The target is a carrier domain-containing protein from the Parcubacteria group.

Target sequence, possibly a single domain: MKDAEVKLRKLLSDILKIAPDTITDDTSPETTESWDSFNGLMIAAELEKTYQVEFTMDEIITTKNVGDIKKNLRNHHIDI

Starting nanobody, numbered sequentially: EVQLVESGGGLVQAGGSLRLSCVASGILRSNYLYAWYRQPPGNERDWVATILKGLTVYADSVKGRFTVSRDNAKNTLYLQMNSLEPEDTATYYCWDYYRNIWGQGTLVTVSS

A model of the two together, with the target as the first chain:
């Protein structure tokens, strides 16, 4: 598992209060009760802080699941 | 050091409006997350609204009635509260997520 993915799992686990090993690319607000609109924006802010990236508003709005988070990180040159 | 000071609270009739201000002593950053919370008497602090960049999200209980905005020139966050209900009675706080600092709060009382 790449270091960036370990960081992502810890970040999501801390905010969403779920176990890191339960997180998959399909993990989403639809599958995760704790992933409400508040925590959704918290995740976006913490991702920018953790990975030192600046997402566009469009990237934040179109994120549906963890797979989309990884895709956005890759577009910002994070090896994940 | 950055400080946040809320103002604009007071007594208002049900159905009325108030605009709360949160003035920062430092620079508000457009890429930072800021939020409004409220604490009803005898209860825990509840999330109200969040702004991150140009994105805003609201608690279900306030959607369509409350609007958060930011004026970076004045280092001020606003909470416009319309169609106020007695259940909106609370002390309102602003929060800077990145710096983890809170304001002192401003009391809003909504009477029937």
């Amino acid at each position: 598992m790449k270091d960036a993915e370990v960081k992502l799992r810890k970040l999501l686990s801390d905010i969403l209060k779920i176990a890191p090993d339960t997180i998959t690319d399909d993990t989403s607000p639809e599958t995760t009760e704790s992933w409400d609109s508040f925590n959704g924006l918290m995740i976006a802010a913490e991702l920018e802080k953790t990975y030192q990236v600046e997402f566009t508003m469009d990237e934040i709005i179109t994120t549906k699941n963890v797979g989309d988070i990884k895709k956005n990180l890759r577009n910002h040159h994070i090896d994940i | 050091e950055v400080q946040l000071v809320e103002s604009g609270g007071g007594l208002v009739q049900a159905g009325g409006s108030l605009r709360l201000s949160c003035v920062a002593s430092g620079i508000l950053r457009s890429n930072y997350l800021y939020a409004w919370y409220r604490q009803p008497p005898g209860n825990e602090r509840d999330w109200v609204a969040t702004i991150l960049k140009g994105l805003t999200v609201y608690a279900d209980s306030v959607k369509g009635r409350f609007t958060v905005s930011r004026d970076n020139a004045k280092n001020t966050l606003y909470l416009q509260m319309n169609s106020l209900e007695p259940e909106d009675t609370a002390t309102y706080y602003c929060w800077d997520y990145y710096r983890n600092i809170w304001g002192q709060g401003t009391l809003v009382t909504v009477s029937s």

All structures and changes in binding described here are predictions, not measurements.

Q: Does Asn31→Met/Leu55→Phe reduce the binder's affinity for the target?

A: Yes, predicted affinity falls sharply, and the starting design remains the reference. In CDR1, Asn31 only grazes target Glu48 and Glu54, while Leu55 in CDR2 nestles against target Leu41, Met57, Ile60 and Ile61. The variant cannot be placed reliably on the target. A rigid ring may fit that hydrophobic patch poorly, but either mutation could be responsible.

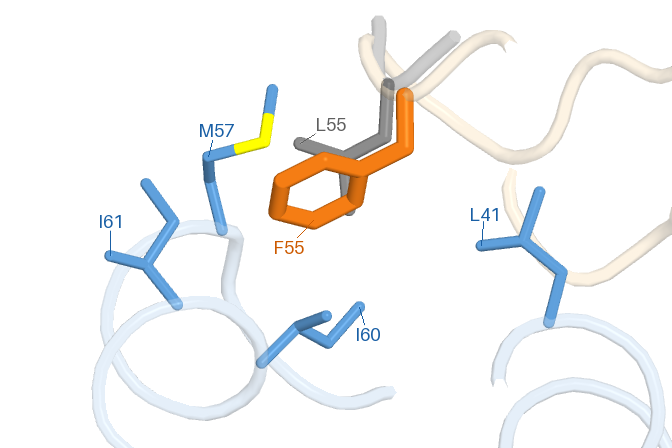
Leu55→Phe beside target Leu41, Met57, Ile60 and Ile61, with the old side chain gray, the new one orange and target residues blue. Here and below, any dashes link polar atoms that lie close in one sampled model; only those that persist from model to model count as bonds in the text.

Q: Does Leu33→Val damage binding?

A: It does; modelled binding suffers, and the reference stands. Leu33 in CDR1 touches target Leu41, Met42 and Ala45, whereas valine reaches only Ala45. New contacts from binder Leu52 to target Ala44 and from binder Tyr98 to target Ala45 apparently cannot make up for the shorter side chain.

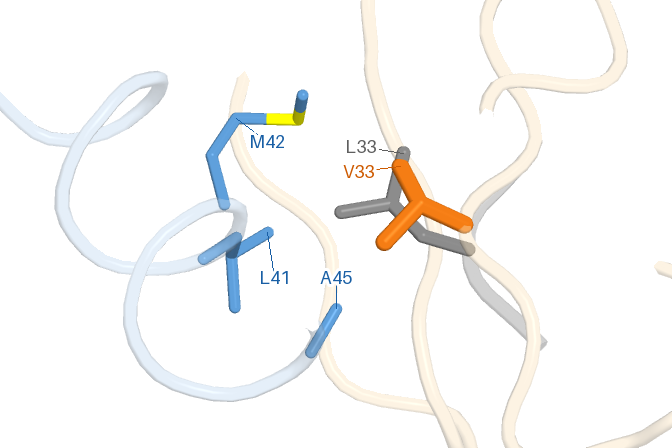
Leu33→Val with target Leu41, Met42 and Ala45.

Q: With Asn31→Ile/Thr50→Met, does the binder become less sticky toward the target?

A: No, it is predicted to be about equally sticky, and the reference is unchanged. Ile31 rests against target Glu54, which asparagine only brushed. In CDR2, Met50 keeps threonine's contact with target Leu41 and adds Phe38 and Met42. Touching more of the target does not necessarily improve a design.

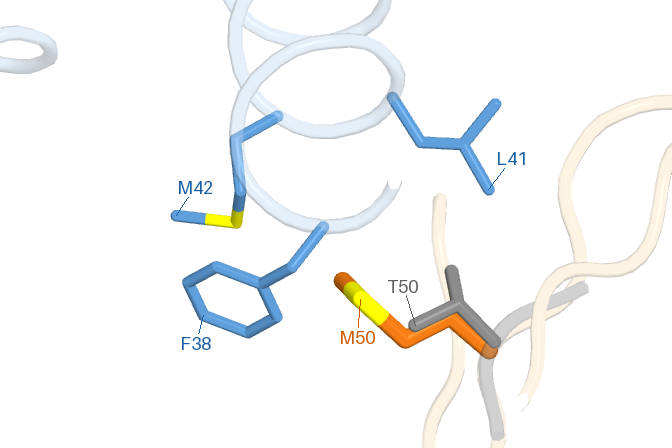
Thr50→Met with target Phe38, Leu41 and Met42.

Q: What does Val57→Tyr/Trp95→Tyr do to affinity?

A: It greatly lowers computed affinity, so neither mutation is kept. Val57 in CDR2 lies against target Ser37 and Leu41, and Trp95 in CDR3 against target Met42. No dependable complex emerges for the variant. Crowding by the larger side chain at binder position 57 is plausible, though the two mutations cannot be separated.

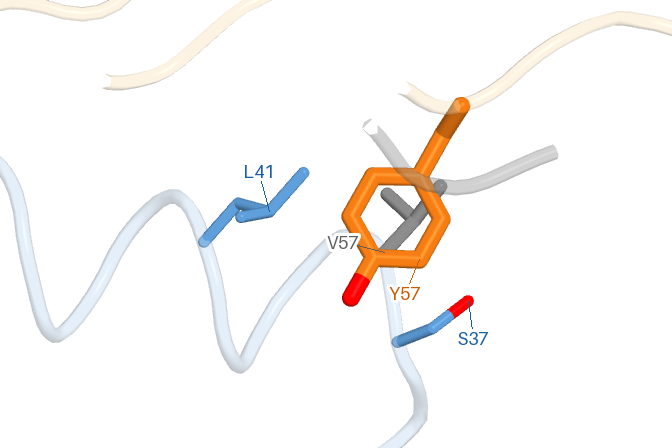
Val57→Tyr with target Ser37 and Leu41.

Q: If I introduce Leu52→Asp, does binding go down?

A: Yes, predicted binding drops steeply, and the variant is set aside. Leu52 in CDR2 covers target Leu41 and Ala45; with aspartate, the binder's placement becomes uncertain. The likely cost is stripping water from a charged group against a nonpolar helix face that offers it no partner.

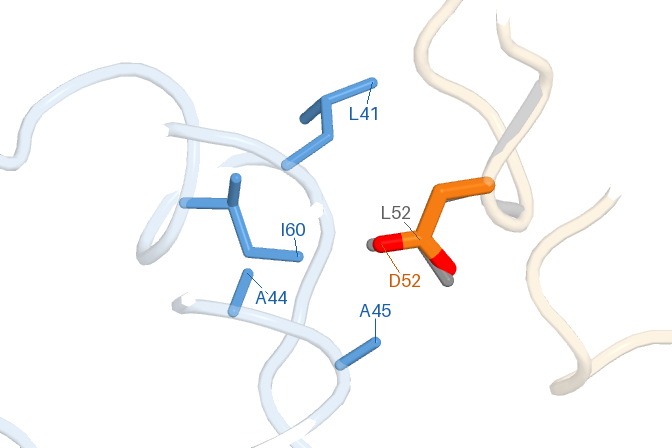
Leu52→Asp, laid onto the earlier design's pose, with target Leu41, Ala44, Ala45 and Ile60.

Q: Does Leu55→Trp reduce affinity?

A: Yes, expected affinity is much lower, so leucine stays. Its contacts with target Leu41, Met57, Ile60 and Ile61 give way to a complex too uncertain to interpret. Tryptophan is also hydrophobic, which suggests that size and shape are the limits here.

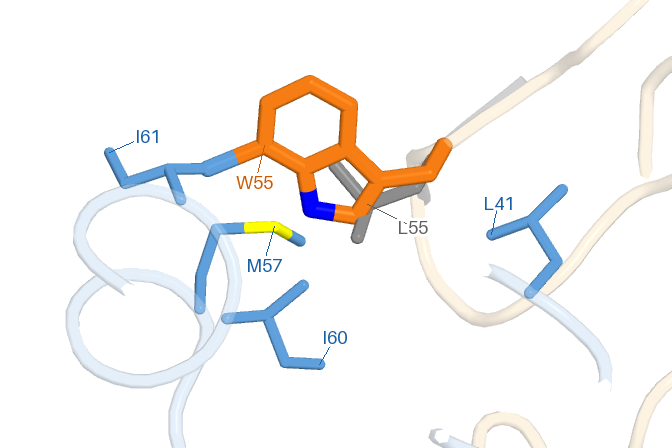
Leu55→Trp with target Leu41, Met57, Ile60 and Ile61.

Q: Does Val57→Ala/Tyr97→Asp damage binding?

A: It doesn't; predicted binding improves, and this variant becomes the reference. Ala57 keeps valine's contact with target Ser37 but loses Leu41. In CDR3, Tyr97 touches target Met42 and Ala45 and hydrogen-bonds to Glu46; Asp97 retains only Met42 and brings a negative charge near that same glutamate. These contacts do not explain the gain, and neither mutation can be credited alone.

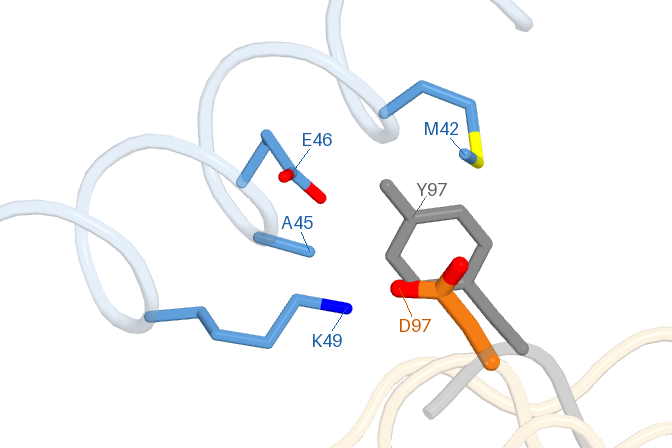
Tyr97→Asp with target Met42, Ala45, Glu46 and Lys49.

Q: With Leu55→Trp made in this new reference, does the binder become less sticky?

A: Yes, it is modelled as far less sticky, and the mutation is dropped. Leu55 still meets target Leu41, Met57, Ile60 and Ile61 in the reference, and tryptophan again leaves no trustworthy binding arrangement. The smaller alanine at nearby binder position 57 does not appear to make room for it.

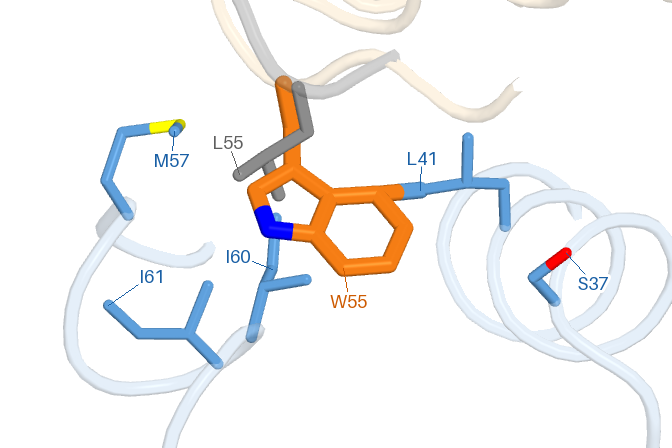
Leu55→Trp with target Ser37, Leu41, Met57, Ile60 and Ile61.

Q: What does Tyr98→Arg do to affinity?

A: It raises predicted affinity, and Arg98 joins the reference. Both side chains at this CDR3 position lean on target Lys49. Arginine beside lysine offers no obvious charge advantage, so the contacts leave the improvement unexplained.

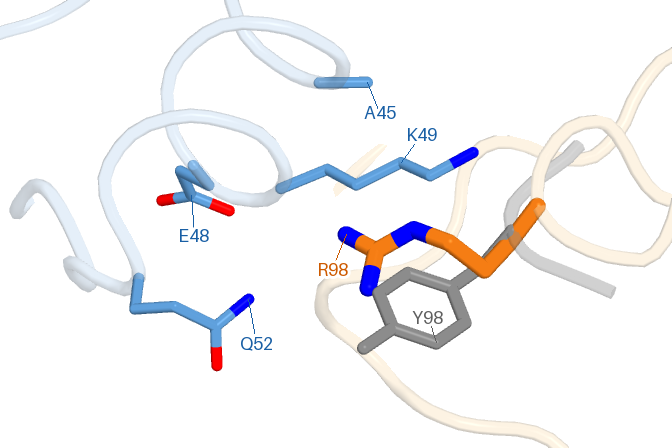
Tyr98→Arg with target Ala45, Glu48, Lys49 and Gln52.

Q: If I introduce Asp97→Trp/Arg98→Tyr, does binding go down?

A: Yes, computed binding drops a long way, and the reference holds. Trp97 removes aspartate's like-charge pairing with target Glu46 and spreads from Met42 across Ala45, Glu46 and Lys49. Tyr98 touches target Lys49, as arginine does. Undoing the previous gain probably accounts for some of the loss, and tryptophan's broader contact fails to offset it.

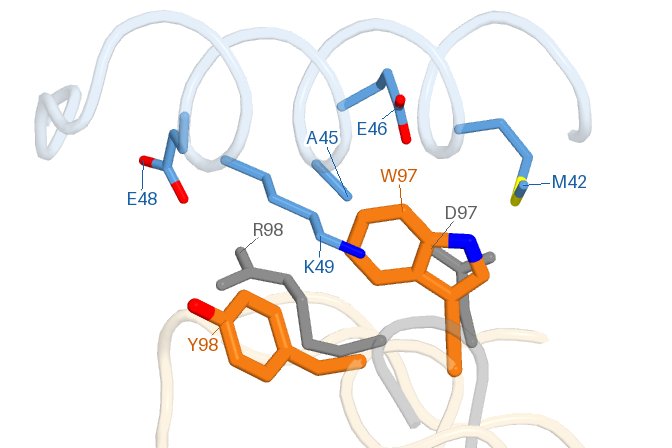
Asp97→Trp/Arg98→Tyr with target Met42, Ala45, Glu46, Glu48 and Lys49.

Q: Does Leu52→Phe/Gly54→Glu/Trp95→Phe/Arg98→Asp reduce affinity?

A: No, it raises predicted affinity, and all four mutations enter the reference. Phe52 keeps leucine's contacts with target Ala44 and Ala45 while leaving Leu41. Binder Glu54 in CDR2 settles against target Met57, which glycine scarcely reached. Phe95 loses tryptophan's contact with target Met42, and Asp98 stays on target Lys49.

Elsewhere, binder Asp97 gains a salt bridge to target Lys49, and binder Ala57 reaches target Leu41. Binder Lys53 picks up target Met57 but loses a hydrogen bond to the backbone of target Phe55, while binder Leu55 leaves target Ile61. Better charge pairing and added packing may help, but no mutation is isolated.

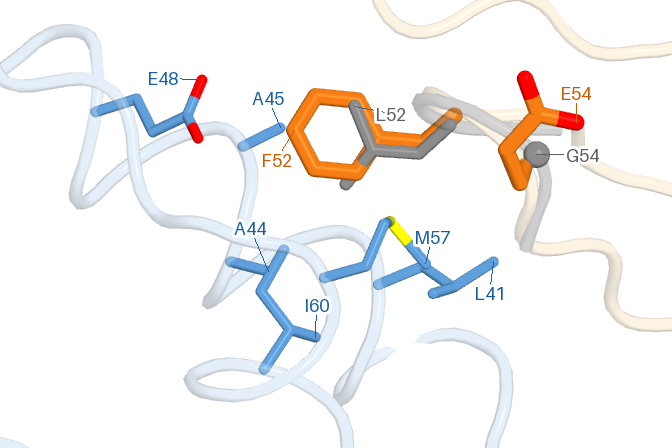
Leu52→Phe/Gly54→Glu with target Leu41, Ala44, Ala45, Glu48, Met57 and Ile60.

Q: Does Lys53→Glu damage binding?

A: It does; modelled binding suffers severely, so lysine is retained. Lys53 in CDR2 forms salt bridges with target Glu48 and Glu54 and lies along target Met57 and Ile60. The variant sits differently, with its Glu53 against target Pro20. Reversing the charge probably turns attraction into repulsion at the original site.

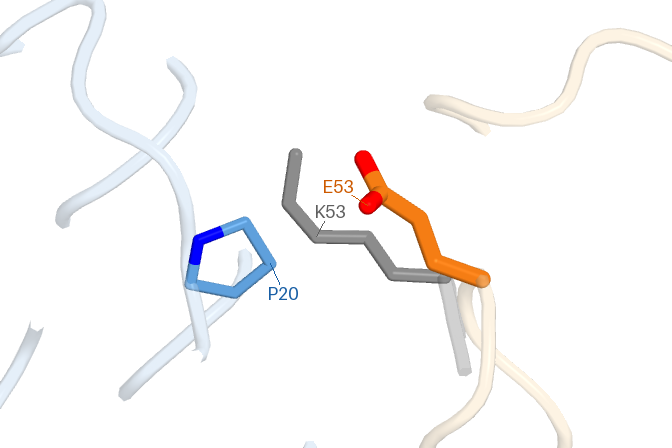
Lys53→Glu with target Pro20, the old binder laid onto the new pose.

Q: With Leu33→Tyr/Glu54→Gly/Tyr58→Asn/Asp97→His, does the binder become less sticky?

A: Yes, it is expected to be much less sticky, and nothing is carried forward. Tyr33 keeps leucine's partners and adds target Phe38, hydrogen-bonding to its backbone. Gly54 all but loses target Met57, and CDR2 position 58 only skims target Ser37 either way. His97 hydrogen-bonds to target Glu46 but gives up the salt bridge to Lys49.

Binder Lys53, Ala57 and Asp98 also lose target Met57, Leu41 and Lys49, respectively, although binder Leu55 regains target Ile61. The scattered losses may outweigh the new hydrogen bonds.

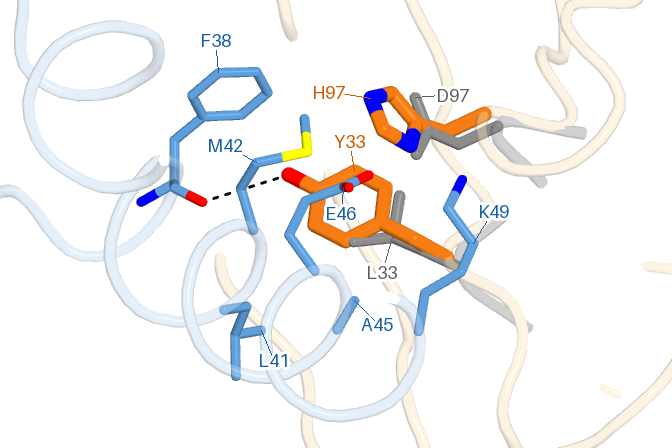
Leu33→Tyr/Asp97→His with target Phe38, Leu41, Met42, Ala45, Glu46 and Lys49.

Q: What does Leu33→Met/Thr50→Asp/Phe52→Pro/Asp98→Lys do to affinity?

A: It lowers computed affinity drastically, leaving the reference in place. The original residues line the target helix from Leu41 to Lys49, and the variant finds no convincing position. Possible causes include a charge beside target Leu41, a proline constraining CDR2 and a lysine facing target Lys49.

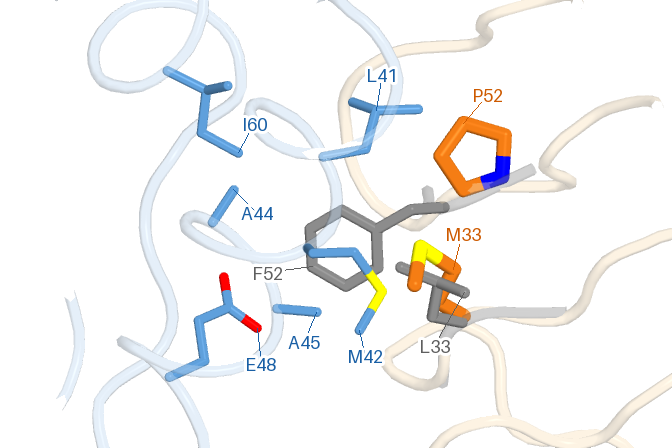
Leu33→Met/Phe52→Pro, laid onto the earlier design's pose, with target Leu41, Met42, Ala44, Ala45, Glu48 and Ile60.

Q: If I introduce Phe52→Ile/Asp98→Tyr, does binding go down?

A: Yes, predicted binding drops heavily, and both mutations are discarded. Ile52 touches target Leu41 and Ala45 in place of phenylalanine's Ala44 and Ala45. Tyr98 stays against target Lys49 and hydrogen-bonds to it through the binder backbone, but binder Asp97 loses its salt bridge there. Weaker charge pairing may matter, as may the altered shape in CDR2.

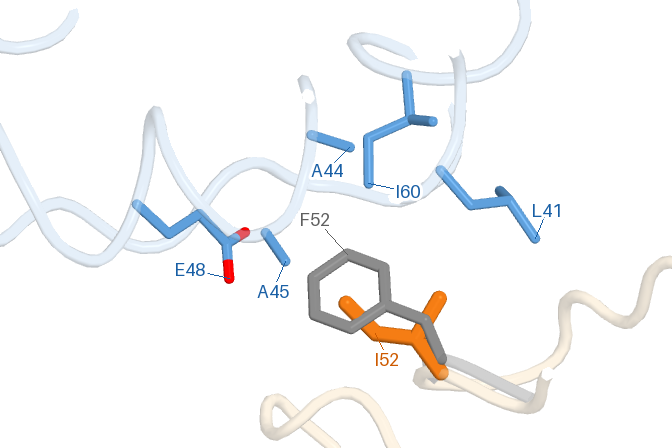
Phe52→Ile with target Leu41, Ala44, Ala45, Glu48 and Ile60.

Q: Does Leu33→Gln reduce affinity?

A: Yes, modelled affinity is far lower, and the reference keeps leucine. Glutamine still reaches target Met42 and Ala45 but loses Leu41, and binder Asp98 slips off target Lys49. A polar amide probably suits this greasy surface poorly. Valine also lost target Leu41, suggesting that both reach and nonpolar character count.

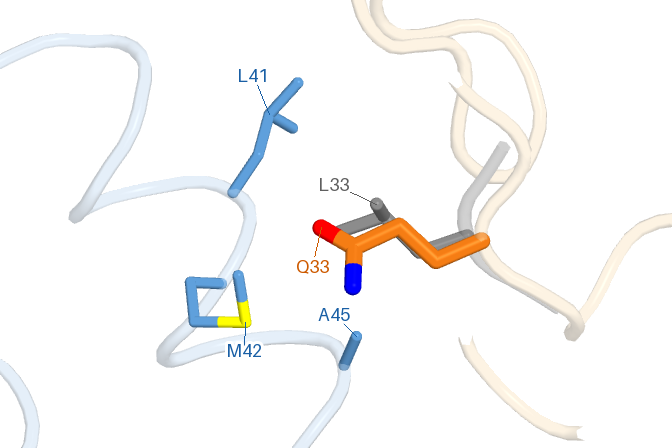
Leu33→Gln with target Leu41, Met42 and Ala45.

The best design overall carries Leu52→Phe/Gly54→Glu/Val57→Ala/Trp95→Phe/Tyr97→Asp/Tyr98→Asp. It is predicted to bind far better than the starting nanobody, through a confidently modelled interface.

Final sequence: EVQLVESGGGLVQAGGSLRLSCVASGILRSNYLYAWYRQPPGNERDWVATIFKELTAYADSVKGRFTVSRDNAKNTLYLQMNSLEPEDTATYYCFDDDRNIWGQGTLVTVSS

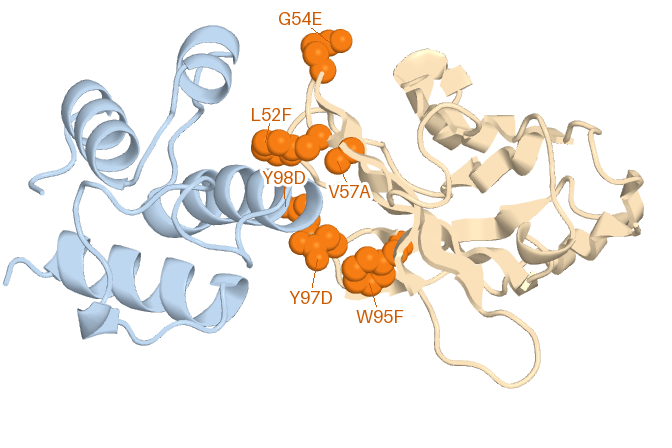
The final complex, with the target pale blue, the binder pale orange and side chains that differ from the start as orange spheres.

The predictions favor a binder with a closely fitted hydrophobic center and complementary charges beside it. Binder Leu33 covers target Leu41, Met42 and Ala45, and binder Leu55 covers target Leu41, Met57 and Ile60. Binder position 52 accepts leucine or phenylalanine over target Ala44 and Ala45. Binder Trp47, in the framework, rests on target Phe38, while binder Thr50 and the small Ala57 meet target Leu41.

Among charged residues, the clearest preference is for a positive side chain at binder position 53, facing target Glu48 and Glu54. The best design also sets its own Glu54 on target Met57 and its Asp97 and Asp98 by target Lys49. Those arrived alongside other mutations, however, and arginine also outperforms tyrosine at 98, so an acid there is not an established requirement.

On the binder, the predictions argue against a shorter or polar residue at 33, aspartate at 52, charge reversal at 53 and a bulky aromatic at 55. They also caution against choosing a larger side chain merely because it touches more of the target.